Researcher: The target is a bacterial RNA-binding protein: MNTIIINQEPVELFKILKFEGIVGSGGEAKMVISEGLVKVNGEVETQKRKKVVSGDTIEFMDESYNVTLGE

The starting nanobody, numbered sequentially like the target, is: EVQLVESGGGVVQPGRSLRLSCAASGFTSRFPYMHWVRQAPGKGLEWIGNILLGVGTDYNPSLKSLVTISRDDSTNTLYLQMNSLRAEDTAIYYCARQRTYRSPFDYWGKGTLVTVSS

Modeller: The structures and binding outcomes here are all a model's in silico predictions, not measurements.

Researcher: What does T28Y, in the binder's CDR1, do?

Modeller: It is predicted to bind more tightly and becomes the running best. Both threonine and the larger tyrosine only graze target D62, so the contacts do not explain the gain.

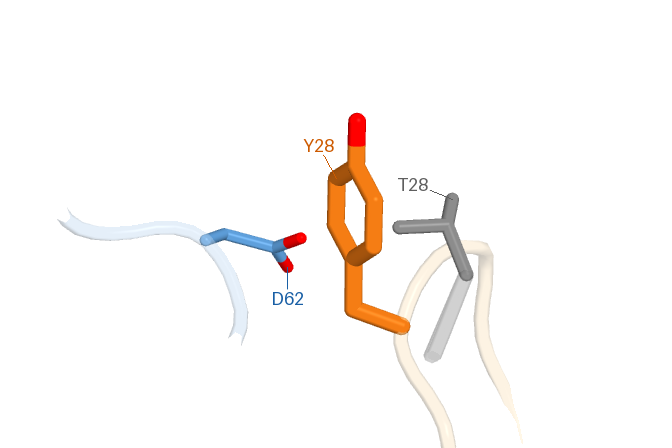
T28Y near target D62, with the old binder laid onto the new pose, the old side chain gray, the new one orange and the target blue. Each close-up shows one of several predicted models, with close polar atoms joined by dashes; the discussion ignores those that don't recur across predictions.

Researcher: On top of that, how about V55A/R102Y?

Modeller: It underperforms badly in silico and is dropped. In the running best, V55 in CDR2 rests against target M31, while R102 in CDR3 hydrogen-bonds to the backbone of target F19, E20 and G21. The candidate cannot be placed reliably. Alanine may give up hydrophobic contact, or a rigid ring may fit poorly along that backbone.

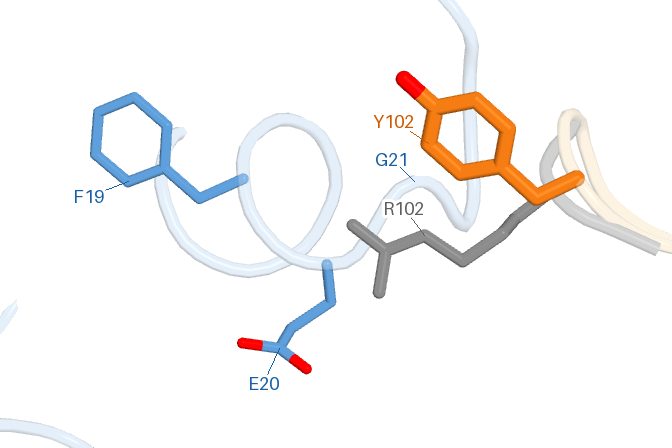
R102Y beside target F19, E20 and G21.

Researcher: And Y28R/Y33V, both in CDR1?

Modeller: Predicted binding is far weaker, so both tyrosines stay. Binder Y28 is peripheral, but Y33 lies against target V23 and E28 and hydrogen-bonds to E28 and the G24 backbone. Valine has neither the reach nor the hydroxyl for this. That is the likelier cause, though the edits come together and the new pose is uncertain.

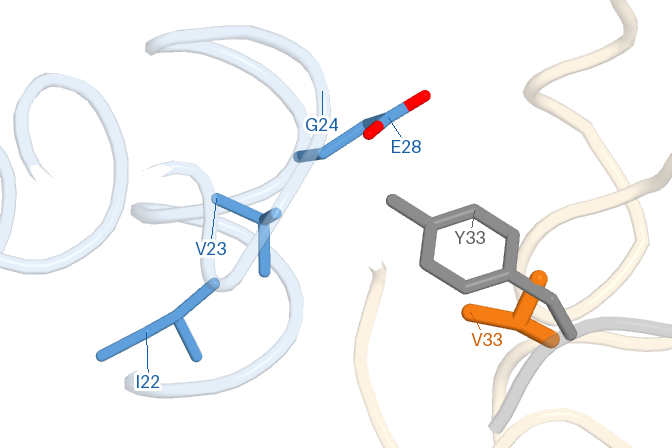
Y33V with target I22, V23, G24 and E28.

Researcher: What happens with Y28T/L52T?

Modeller: This candidate is predicted to bind much more weakly and is discarded. It undoes the earlier favorable edit and shortens a CDR2 leucine that touches target E28 and V32. No dependable pose emerges, but a small, polar threonine would plausibly cover that surface less well.

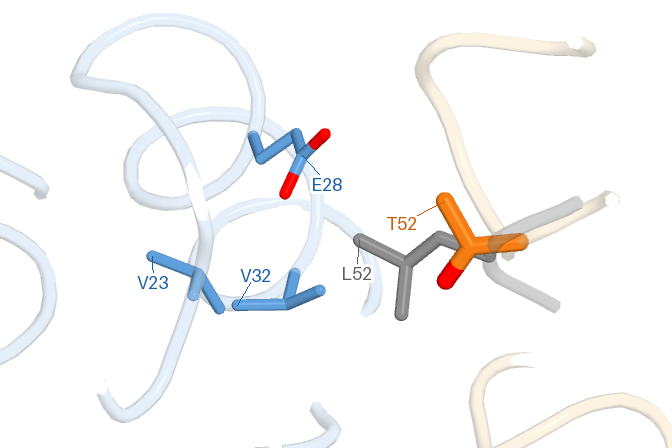
L52T with target V23, E28 and V32.

Researcher: How does G56S/R99K fare?

Modeller: It outperforms the running best in silico, and both edits carry forward. In CDR2, G56 has no lasting contact, whereas serine hydrogen-bonds to target E28. In CDR3, lysine keeps arginine's salt bridge to target E63 and leans on target M61. Elsewhere, binder F31 gains contact with target L37 and binder L53 with target M31 and V32, while binder P32 leaves target F60. Either edit could be responsible for the gain.

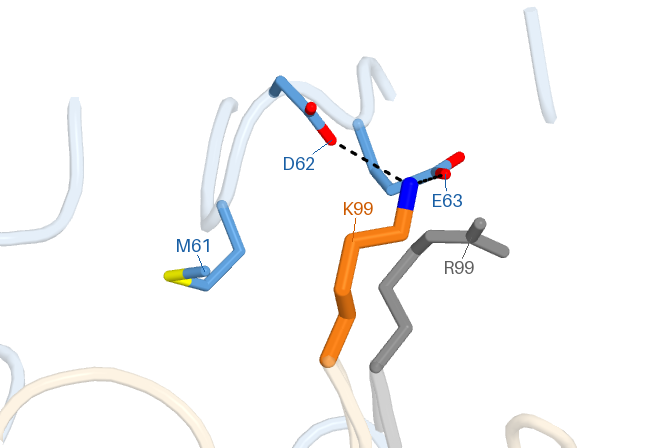
R99K beside target M61, D62 and E63.

Researcher: What about P32Y/R102N?

Modeller: It is predicted to bind more weakly and is not kept. Tyrosine touches target M61, as the CDR1 proline does. Asparagine still bonds to the backbone of target E20 and G21, but lacks arginine's salt bridge to E20. Binder L53 also loses target L37, and binder Y101 loses its backbone bond to target G21. The cost could lie in the missing charge or in a loop no longer stiffened by proline.

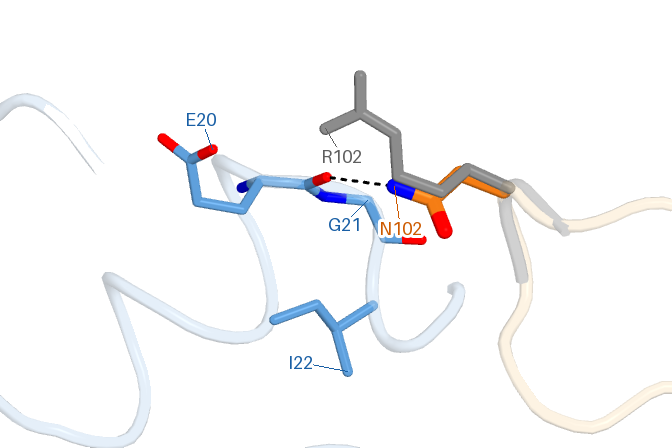
R102N beside target E20, G21 and I22.

Researcher: And Y33H/L53I?

Modeller: That pair underperforms by a wide margin in silico, leaving the running best unchanged. L53 in CDR2 nestles among target M31, V32, E35 and L37, where isoleucine's earlier branching might fit poorly. Histidine is shorter than binder Y33 and may miss its hydrogen bonds to target G24 and E28. Without a trustworthy pose, both explanations remain inferences.

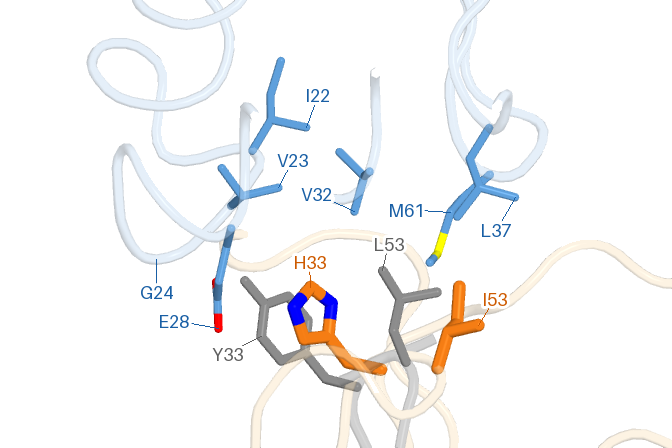
L53I and Y33H with target residues including G24, E28, V32 and L37.

Researcher: What does P32L/R102N give?

Modeller: Predicted binding is weaker, so it is set aside. Leucine maintains proline's contact with target M61, and asparagine again holds the target backbone without the E20 salt bridge. Farther away, binder V55 loses target M31 and binder K99 loses its salt bridge to target E63, which suggests a shift in how the loops sit.

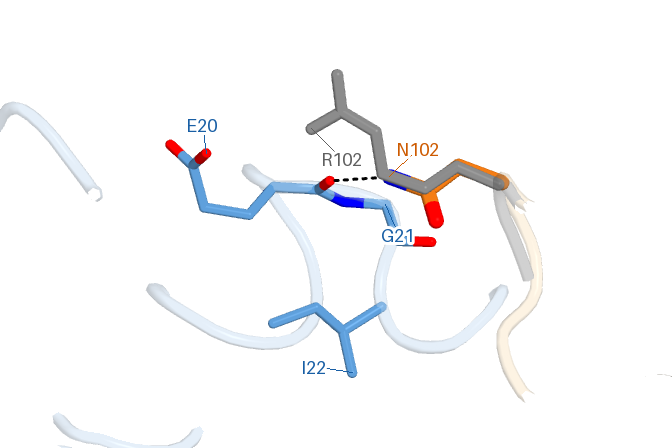
R102N with target E20, G21 and I22.

Researcher: And F31E/R102N?

Modeller: This one is predicted to bind more tightly and becomes the running best. Glutamate in CDR1 touches target L37, as phenylalanine does. Binder N102 keeps the backbone bonds to target E20 and G21 without the salt bridge, and binder Y101 loses its bond to G21. These contacts do not account for the gain. Still, the E20 salt bridge appears dispensable, which casts suspicion on replacing P32 in the earlier pairs.

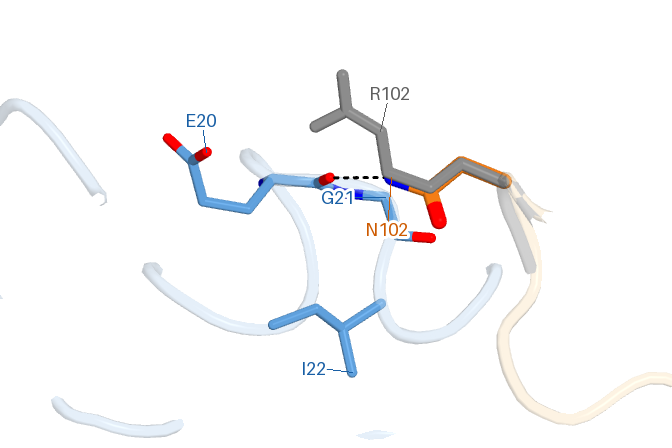
R102N alongside target E20, G21 and I22.

Researcher: What about removing two hydroxyls with Y33F/Y101F?

Modeller: The candidate underperforms in silico and is not adopted. Binder F33 lies against target V23 and E28 but cannot make tyrosine's hydrogen bonds to G24 and E28. In CDR3, F101 preserves both the backbone bond to target I22 and the contact with V23 and G24. The hydroxyl at binder position 33 therefore looks like the more important loss.

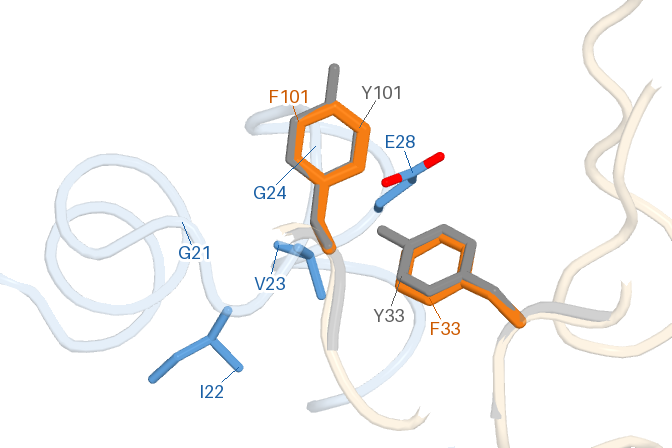
Y101F and Y33F with target G21, I22, V23, G24 and E28.

Researcher: How does P32L/V55L compare?

Modeller: It is predicted to bind far more weakly, and neither edit is kept. Binder L32 still meets target M61, but L55, despite being larger than valine, loses steady contact with target M31. That alone hardly explains so large a drop. Replacing proline may also disturb CDR1 right beside binder Y33.

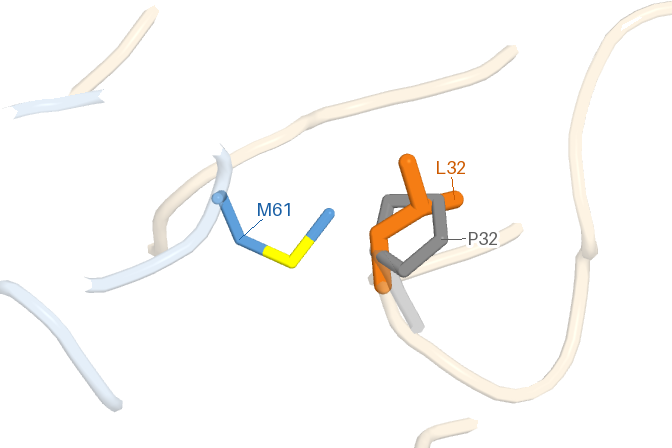
P32L next to target M61.

Researcher: And K99I/Y101S, both in CDR3?

Modeller: It underperforms heavily in silico and is dropped. Its placement on the target is unresolved, but isoleucine cannot reproduce lysine's salt bridge to target E63, and serine has no ring to lay over target V23 and G24. Either loss could matter.

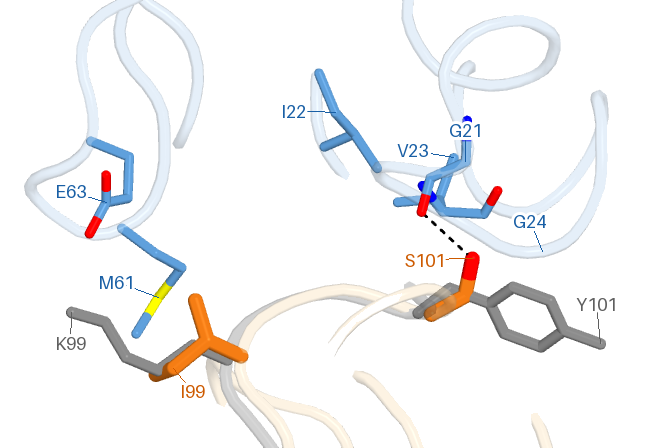
Y101S and K99I with target residues including V23, G24, M61 and E63.

Researcher: What comes of E31R/Y101D?

Modeller: Predicted binding is much weaker, so the running best stands. Arginine reverses the charge of a residue touching target L37. Aspartate replaces the ring over target V23 and G24 with a short, charged group that is probably costly to bury. The pose is too uncertain to show new contacts.

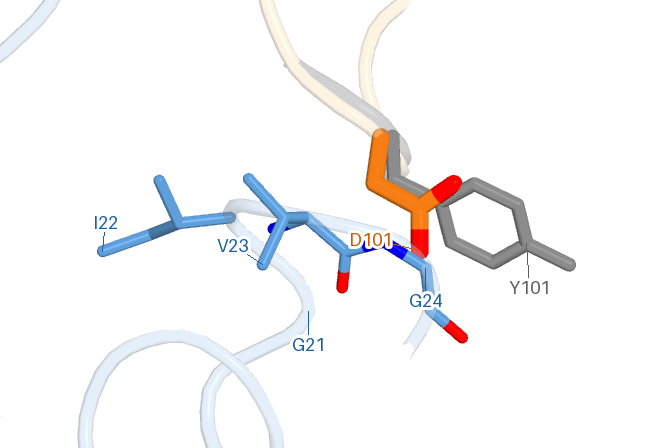
Y101D near target G21, I22, V23 and G24, with the variant laid onto the earlier design's pose.

Researcher: What about E31F/L52I?

Modeller: It is predicted to bind more weakly and is left behind. Binder position 31 switches from target L37 to M61, and isoleucine adds target M31 to leucine's contact with E28. Binder P32 regains target F60, while binder L53 loses target E35. The added contacts bring no net benefit, and it is unclear which edit carries the cost.

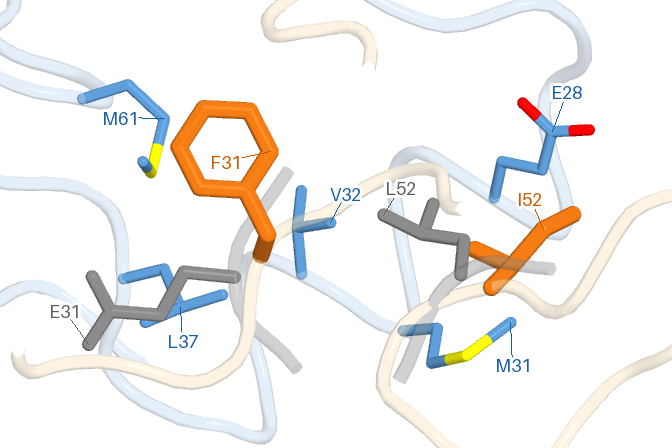
L52I and E31F with target E28, M31, V32, L37 and M61.

Researcher: How does Y101F/S103G do?

Modeller: It outperforms the running best in silico and takes its place. Phenylalanine retains the backbone bond to target I22 and covers V23 and G24, so the hydroxyl seems unnecessary here. Neither serine nor glycine at binder position 103 has a steady partner. Glycine might let CDR3 settle more comfortably, but the contacts leave the gain unexplained.

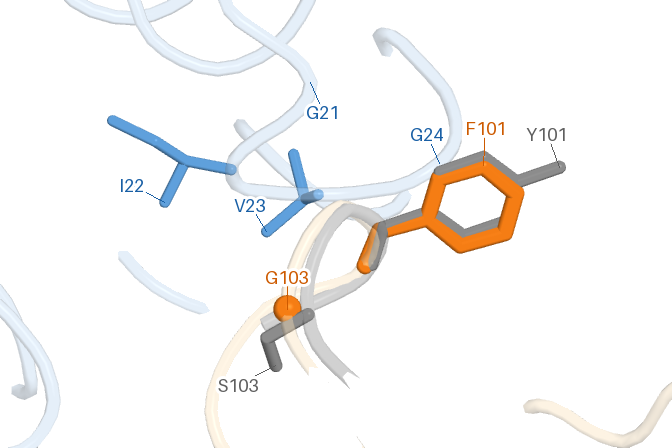
Y101F and S103G with target G21, I22, V23 and G24.

Researcher: And R30S/Y33L?

Modeller: This candidate is predicted to bind far more weakly and is discarded. Serine removes the charge that pairs R30 in CDR1 with target E35, and leucine cannot supply tyrosine's hydrogen bonds to target G24 and E28. There is no reliable pose, though the result fits the other replacements of Y33.

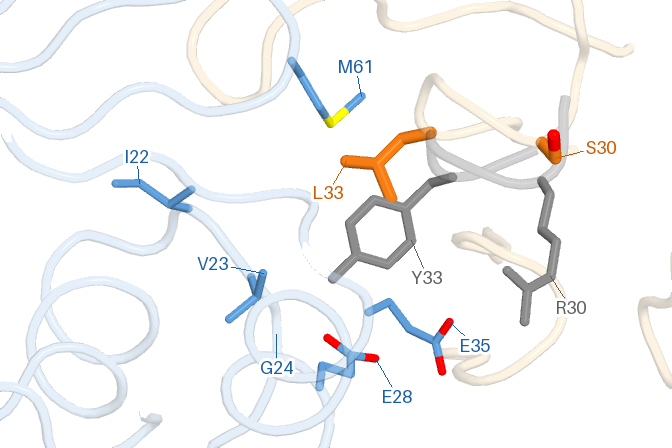
Y33L and R30S with target residues including G24, E28 and E35.

Researcher: What does T100S do on its own?

Modeller: It underperforms in silico, so threonine stays. T100 in CDR3 touches target I22 and F60, whereas serine reaches only I22. Threonine's extra methyl group probably helps fill the space between those hydrophobic side chains.

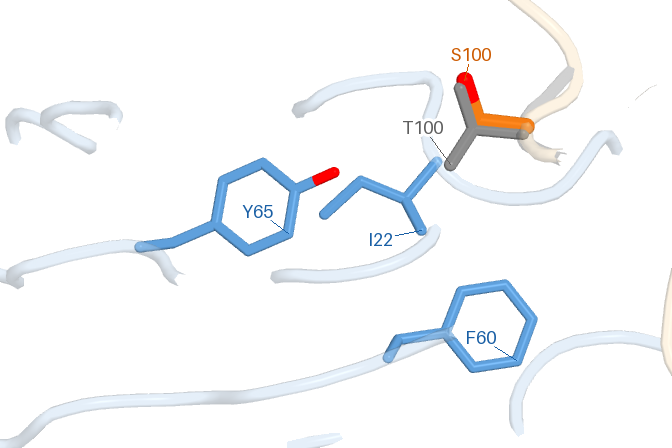
T100S with target I22, F60 and Y65.

Researcher: Which design is best overall?

Modeller: The one carrying T28Y/F31E/G56S/R99K/Y101F/R102N/S103G, which has a confidently modelled interface and is predicted to bind far more tightly than the start: EVQLVESGGGVVQPGRSLRLSCAASGFYSREPYMHWVRQAPGKGLEWIGNILLGVSTDYNPSLKSLVTISRDDSTNTLYLQMNSLRAEDTAIYYCARQKTFNGPFDYWGKGTLVTVSS

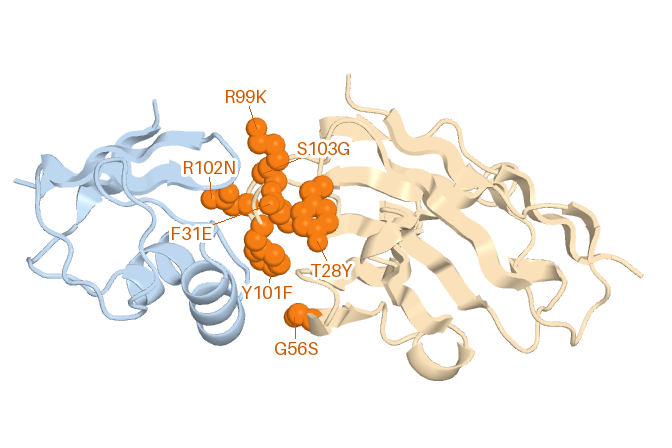
The whole final complex, with the target pale blue, the binder pale orange and side chains that differ from the start as orange spheres.

Researcher: So what does this target want from a binder?

Modeller: The predictions favor a CDR3 that hydrogen-bonds along the backbone of target E20 to I22. Within that loop, they favor an aromatic ring at 101 over target V23 and G24, threonine at 100 against I22 and F60, and a positive charge at 99 facing E63. Asparagine suffices at binder position 102.

In the other loops, they favor Y33 bonding to target G24 and E28, P32 beside target M61 and R30 opposite target E35, with leucines at 52 and 53 against the target helix spanning E28 to E35. Binder Y28 helps for reasons the contacts leave open. Binder E31, S56 and G103 arrive in favorable pairs, so their individual value is unknown.

The predictions argue against trimming binder T100 to serine. They also disfavor candidates that replace P32, Y33, L52, L53 or V55, or put a small polar residue at 101, although each of those warnings rests on paired edits.